Minibinder design against a DUF4430 domain-containing protein

The target is a DUF4430 domain-containing protein from Erysipelotrichaceae.

Target sequence: MNNEKEMDCRGRDFGRNSGLCAGLQRVKTETVAGAKTINVTVVNEIDGTELFSGAIKTDAETLGGMLEGAPELKAKMETSTYGRLLTALLDVEQGDMATGPWWLYESENNEACKTAGFCPAVDETPIQDQDQFTFKYTDSY

Starting binder: MRVILTKENDKYTIEAYDNDGEIRFRAPGVKKENIKKVLKELYEKYPAVQQMALNLLKKLKKQ

The predicted pose of the binder on its target:
Amino acid sequence: MNNEKEMDCRGRDFGRNSGLCAGLQRVKTETVAGAKTINVTVVNEIDGTELFSGAIKTDAETLGGMLEGAPELKAKMETSTYGRLLTALLDVEQGDMATGPWWLYESENNEACKTAGFCPAVDETPIQDQDQFTFKYTDSY
Amino acid sequence: MRVILTKENDKYTIEAYDNDGEIRFRAPGVKKENIKKVLKELYEKYPAVQQMALNLLKKLKKQ
């Protein structure tokens, strides 16, 4: 009668790293084989500050999936017909649709952004290992 | 939603396809100065492509 009482979440994983509760599943770091590294820079262009710069490890297939699964970025998204809209990063919220400020983004090496000549919507932008994205909070486009 | 911009001569065609590949928006023969208006119509109907539309407008402004 002891197997449903948080066996893998409570005190069973002392000194170990597990994905859910620091459990055994993270004992081998190479168990994230196939994980992508996405290099992310987040800037506020209005005041010239850099809010984030770092590597995000992800198994997501799209930019939207990476944002959802990256707590470092504190992303908020709104679900709508045919995809999601990024509404906040790092507690900085997008403004009015007509007047901004807005979250825009670009990439010099993402294949979808290069092929289209602009980055598609977050759920339509496939990502590959070593992709770089810059997110810019701006009142000008 | 996947949006495709095609340029032919000095005019653009803007098409948007839903997740099943069905076309939901098509504006053929758009002059460059009208692209902003057309993209605004698109993202007012489909908010998920707002940032894509602004990324595109910023790119076109540099040209």

All structures here are predicted, and every binding outcome is computed from them rather than measured.

Trial 1. The starting binder receives Asp18Glu, Leu54Val and Asn55Asp. Asp18 touches target Tyr82, Leu54 rests against target Trp102, Leu104 and Tyr141, and Asn55 hydrogen-bonds to the target backbone at Tyr105 and Cys119. Predicted affinity falls sharply, with no reliable pose. Valine may be too short for that hydrophobic patch, and aspartate lacks asparagine's hydrogen-bond donor.

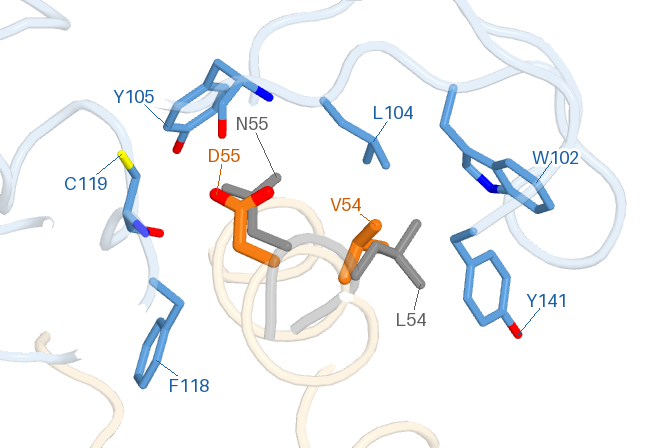
Leu54Val and Asn55Asp overlaid on the earlier pose near target Trp102, Leu104, Tyr105 and Cys119, with old side chains gray, new ones orange and target residues blue. Dashes in these pictures mark polar contacts in a single prediction; some don't hold up in repeat predictions, and the text doesn't count them.

Trial 2. Leu54Lys and Asn55Gln alter the same hydrophobic contact and backbone bonds. The modelled interface deteriorates greatly. Lys54 keeps leucine's neighbours but brings them a probably unwelcome charge, while Gln55 touches target Phe118 and leaves the backbone bonds unmade.

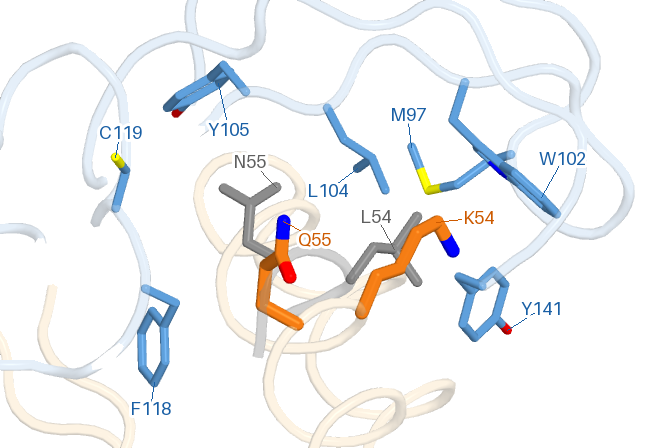
Leu54Lys and Asn55Gln near target Trp102, Leu104, Tyr105, Phe118 and Cys119.

Trial 3. Val3Lys replaces a strand residue grazing target Phe118, and Leu54Phe enlarges the side chain on the Trp102 patch. This variant is predicted to bind much worse. Lys3 has no lasting contact, Phe54 keeps leucine's partners, and binder Leu56 loses target Phe118. The ring may displace the second helix.

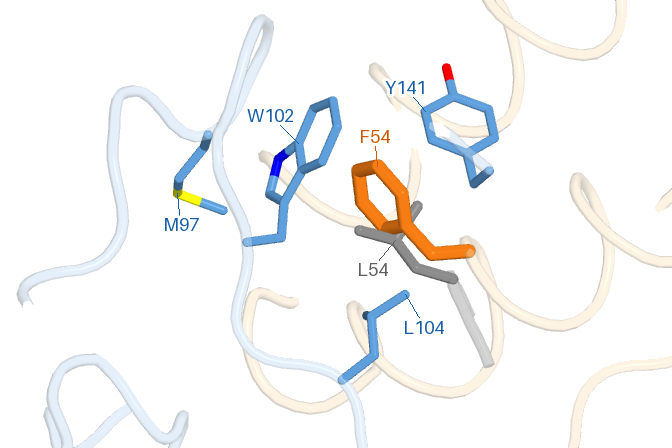
Leu54Phe beside target Trp102, Leu104 and Tyr141.

Trial 4. Lys36Arg, Gln50Arg, Leu56Gln and Leu57Gln come together. Lys36 and Leu57 touch target Tyr141, Leu56 touches target Phe118, and Gln50 hydrogen-bonds to target Gln94 beside Leu85 and Met97. The set is predicted to impair binding severely and yields no dependable pose. Polar replacements for the leucines, or a bulky charge at 50, could be responsible.

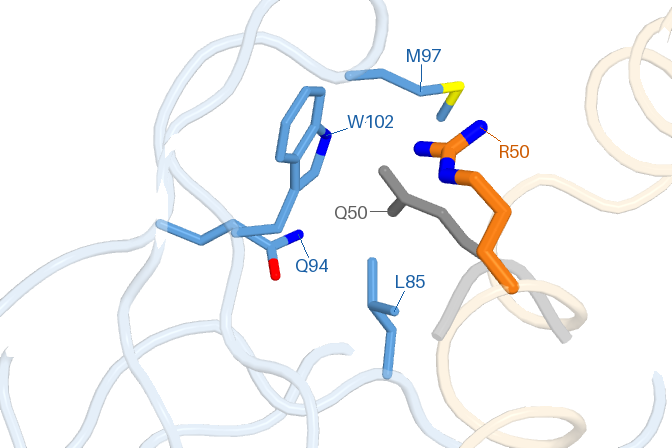
Gln50Arg overlaid on the earlier pose near target Leu85, Gln94 and Met97.

Trial 5. The substitutions are Asn19Lys, Val49Leu, Met52Pro and Lys58Arg. On the target, Asn19 touches Tyr82, Val49 brushes Ala121, Met52 covers Phe118 and Pro120, and Lys58 forms a salt bridge with Glu45 beside Tyr141. Predicted affinity rises, and this becomes the baseline. Arg58 keeps those contacts and adds target Leu104 and a backbone bond to Ser140, despite the nearby positive Lys136. Pro52 adds target Ala121 and may steady the start of its helix. Lys19 and Leu49 make no lasting contact, so Arg58 and Pro52 are the likelier contributors.

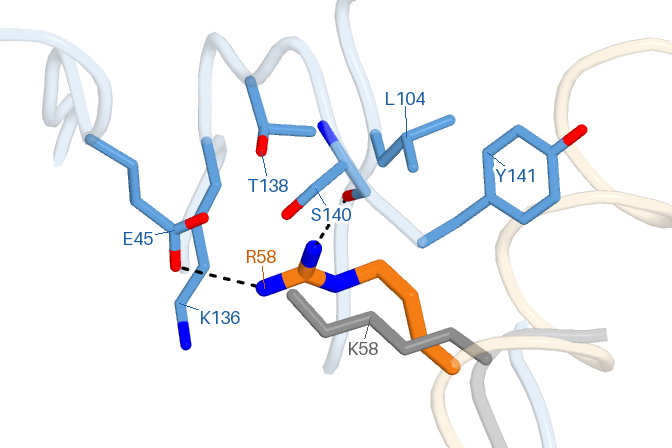
Lys58Arg among target Glu45, Leu104, Lys136, Ser140 and Tyr141.

Trial 6. Arg24Asp, Ala48Gln and Arg58His change a slight contact with target Tyr82, a loop residue against target Tyr82 and Gly83, and the salt bridge to target Glu45. The modelled interface deteriorates markedly. Asp24 has no stable partner and Gln48 loses Gly83. His58, shorter and mostly neutral, hydrogen-bonds to Glu45 but gives up the salt bridge, Ser140 and Tyr141, plausibly the main cost.

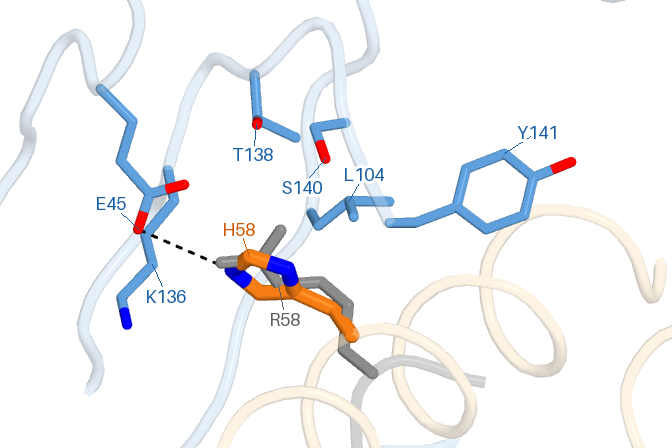
Arg58His near target Glu45, Leu104, Ser140 and Tyr141.

Trial 7. Lys40Phe, Gln51Leu and Pro52Met are combined. Lys40 has no steady partner, Gln51 hydrogen-bonds to target Gln94 and the backbone of Leu86 and Trp103, and Pro52 lies on target Phe118, Pro120 and Ala121. Predicted affinity drops steeply, and the pose is uncertain. The starting binder accommodates Met52, so suspicion falls more on Leu51, whose side chain cannot hydrogen-bond.

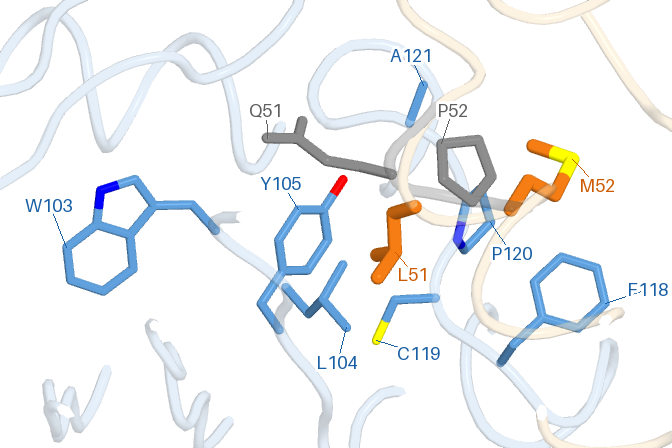
Gln51Leu and Pro52Met near target Trp103, Tyr105, Phe118 and Pro120.

Trial 8. Lys36Ile, Tyr43Phe and Leu54Pro alter contacts with target Tyr141, Met97 and the Trp102 patch, respectively. The design is predicted to bind far worse, with no trustworthy placement. Proline at 54 probably distorts the helix as well as removing leucine's packing.

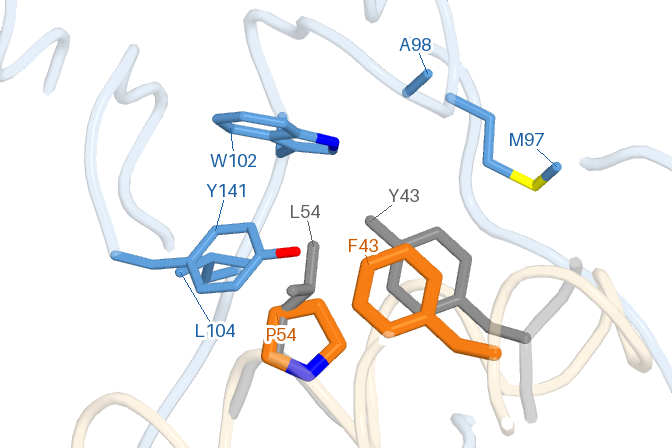
Leu54Pro and Tyr43Phe near target Met97, Trp102, Leu104 and Tyr141.

Trial 9. This trial makes Arg2Tyr, Asp18Glu, Leu56Arg and Leu57Val. On the target, Arg2 touches Pro120 and Glu124, Asp18 touches Tyr82, and the leucines meet Phe118 and Tyr141. Together they are predicted to impair binding heavily, leaving the pose unresolved. As in trial 4, both leucines are gone, which suggests their packing on aromatic rings matters.

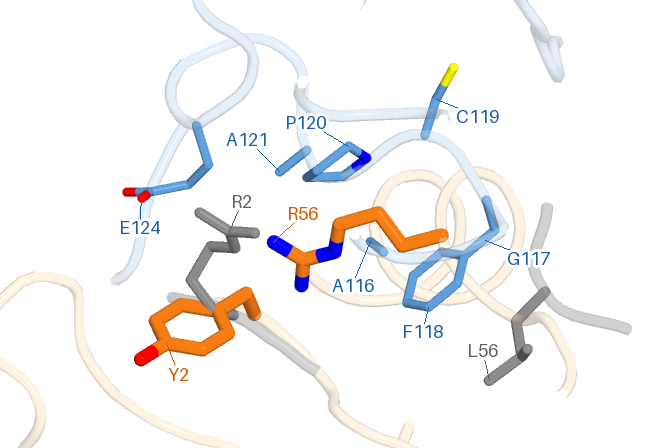
Leu56Arg and Arg2Tyr overlaid on the earlier pose near target Phe118, Pro120 and Glu124.

Trial 10. Ala48Ser, Gln51Asn, Pro52Ala and Asn55Met affect, in order, the target Tyr82 contact, the bonds around target Trp103, the packing on target Phe118 and Pro120, and the backbone bonds to target Tyr105 and Cys119. Predicted affinity is essentially unchanged, and the baseline stays. Asn51 takes over the Tyr105 and Cys119 bonds, binder Gln50 picks up Trp103, and Met55 lies against target Leu104 and Glu106. Ser48 bonds to the Tyr82 backbone, while Ala52 retains only Phe118. Gains and losses may cancel.

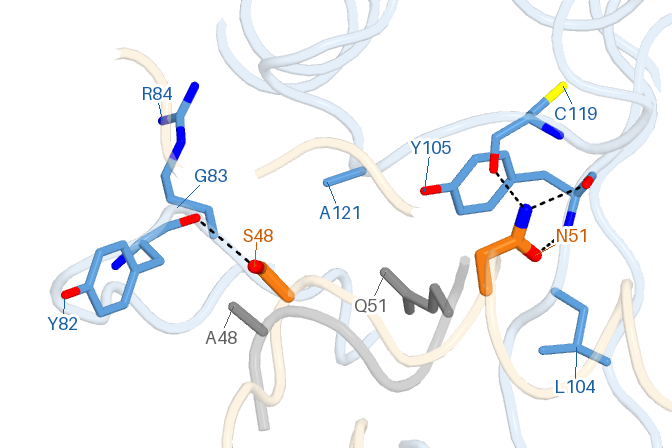
Gln51Asn and Ala48Ser near target Tyr82, Gly83, Tyr105 and Cys119.

Trial 11. Lys36Ile changes a contact with target Tyr141, and Gln50Trp replaces a residue that bonds to target Gln94 beside Leu85 and Trp102. The modelled interface deteriorates substantially. Ile36 keeps Tyr141 and adds target Ala98. Trp50 meets target Met97 and Trp102 but loses Gln94 and Leu85, so bulk seems a poor exchange for glutamine's hydrogen bond.

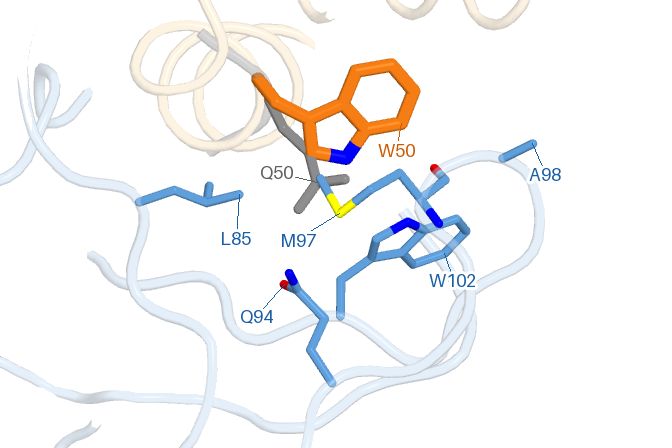
Gln50Trp among target Leu85, Gln94, Met97 and Trp102.

Trial 12. Arg24Glu reverses a charge at the edge of target Tyr82, and Gln50Ser shortens the partner of target Gln94. A large fall in predicted affinity follows. Glu24 holds no contact and Ser50 reaches only target Met97. Position 50 appears to need glutamine's length as well as its polarity, though the acid at 24 may contribute.

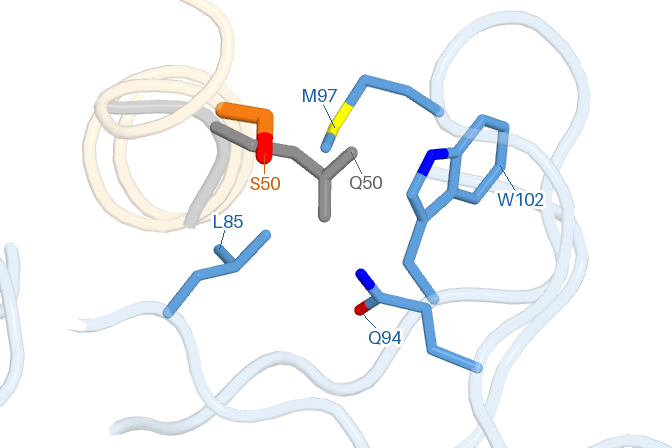
Gln50Ser near target Leu85, Gln94, Met97 and Trp102.

Trial 13. Met1Ser, Pro47Tyr, Arg58Asp and Lys59Gly are applied. On the target, Met1 engages Tyr82 and Glu124, Pro47 skims Leu85 and Met97, Arg58 pairs with Glu45, and Lys59 touches Phe118. The variant is predicted to bind much worse and has no credible pose. Asp58 would be expected to repel Glu45, and glycine may loosen the helix.

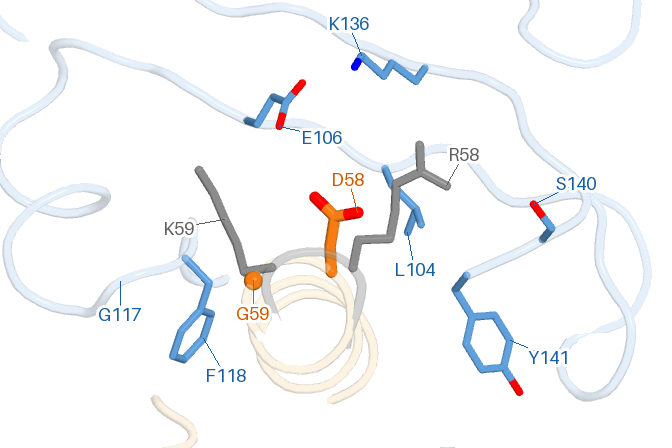
Arg58Asp and Lys59Gly overlaid on the earlier pose near target Phe118, Lys136, Ser140 and Tyr141.

Trial 14. Arg2Met, Lys36Glu and Lys40Ala remove positive charges. Arg2 touches target Pro120 and Glu124, Lys36 touches target Tyr141, and Lys40 has no regular partner. The modelled interface is about as good as before, and the baseline is kept. Met2 retains arginine's contacts, Glu36 hydrogen-bonds to Tyr141, and Ala40 stays clear, suggesting these charges are dispensable.

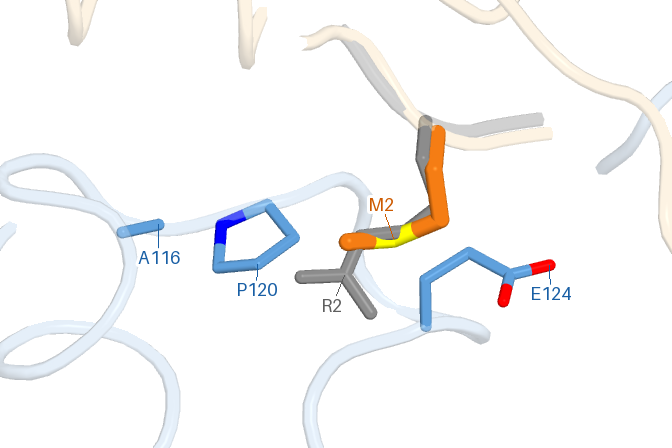
Arg2Met beside target Pro120 and Glu124.

Trial 15. Lys19Arg, at a position with no steady contact, joins Gln51Asn and Asn55Met, whose original residues bond to the target backbone at Leu86 and Trp103, and at Tyr105 and Cys119. The combination is predicted to improve binding and becomes the baseline. Arg19 forms a salt bridge with target Glu124. Asn51 again inherits the bonds of Asn55, Met55 covers target Leu104 and Glu106, and binder Gln50 and Tyr43 gain backbone bonds to target Trp103 and Met97. The advantage over trial 10 could come from Arg19 or from keeping Ala48 and Pro52.

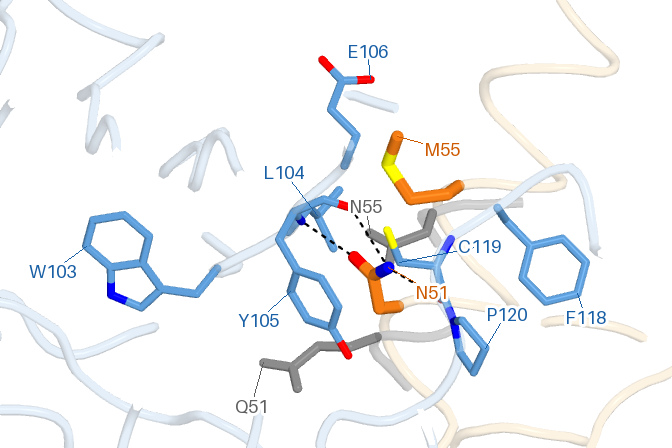
Gln51Asn and Asn55Met near target Leu104, Tyr105, Glu106 and Cys119.

Trial 16. Tyr43Ala and Pro52Ala trim a residue that packs and hydrogen-bonds at target Met97 and another covering target Phe118 and Pro120. Predicted affinity falls. Ala43 only grazes Met97 and Ala52 loses Pro120, so either truncation could explain the decline.

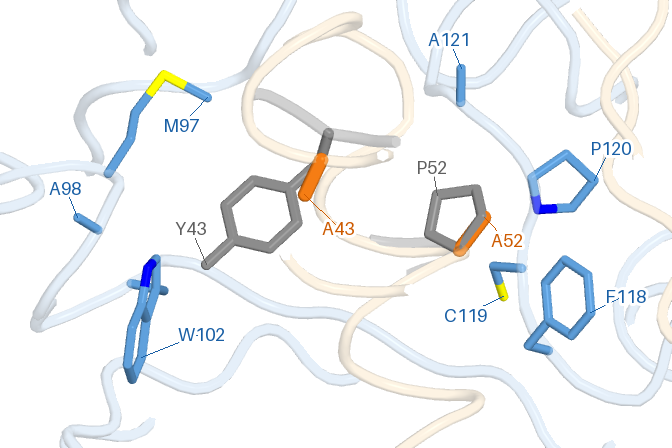
Pro52Ala and Tyr43Ala near target Met97, Phe118 and Pro120.

Trial 17. Glu44Met replaces a residue scarcely reaching target Met97, and Ala48Val enlarges one resting on target Gly83. The modelled interface improves, and both are carried forward. Met44 packs against target Met97 and Ala98, while Val48 spans target Tyr82, Gly83 and Arg84. Both probably add useful nonpolar contact, though their shares cannot be separated.

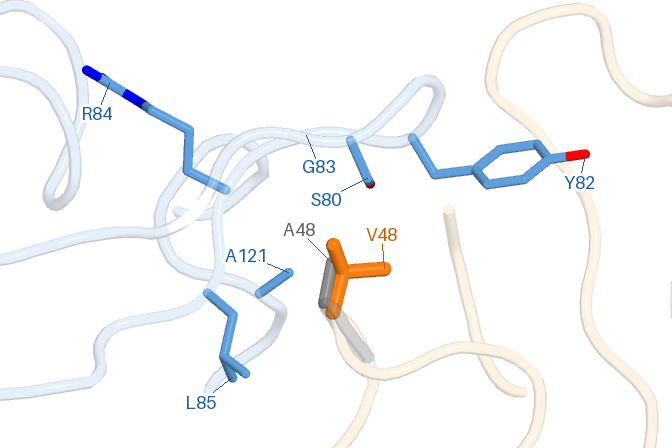
Ala48Val against target Tyr82, Gly83 and Arg84.

The best design is that of trial 17, which has a confidently modelled interface and is predicted to bind far better than the start. It carries Asn19Arg, Glu44Met, Ala48Val, Val49Leu, Gln51Asn, Met52Pro, Asn55Met and Lys58Arg.

Final binder: MRVILTKENDKYTIEAYDRDGEIRFRAPGVKKENIKKVLKELYMKYPVLQNPALMLLRKLKKQ

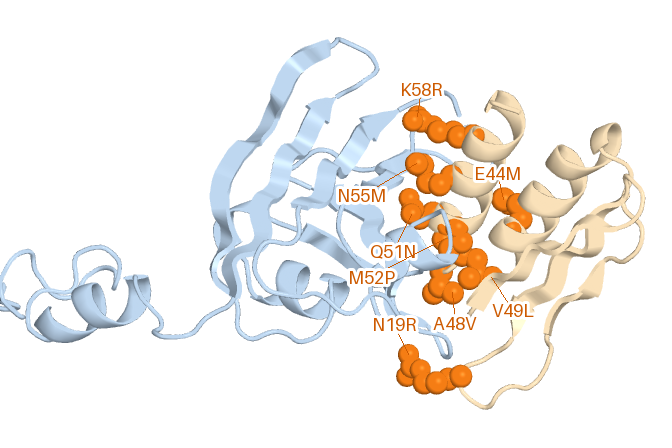
The final complex, with the target pale blue, the binder pale orange and side chains that differ from the start as orange spheres.

The predictions favor an interface carried by the binder's second helix, although every trial changes several residues and single-position preferences remain inferences. Leu54 suits the patch of target Trp102, Leu104 and Tyr141, with Leu56 on target Phe118, Leu57 on target Tyr141 and Pro52 on target Phe118 and Pro120. Gln50 supplies hydrogen bonds to target Gln94 and Trp103. The target backbone at Tyr105 and Cys119 wants an asparagine, at 55 or at 51, and the latter frees 55 for methionine. Position 58 favors a long positive side chain facing target Glu45.

Around this core, the models favor Tyr43 and Met44 at target Met97, Val48 on the target's Tyr82 loop, and Arg19 near target Glu124, while binder positions 2, 36 and 40 look tolerant. They argue against resizing or charging Leu54, putting proline there, making 56 and 57 polar, replacing Gln50, removing the hydrogen-bonding group at 51, and placing histidine or an acid at 58.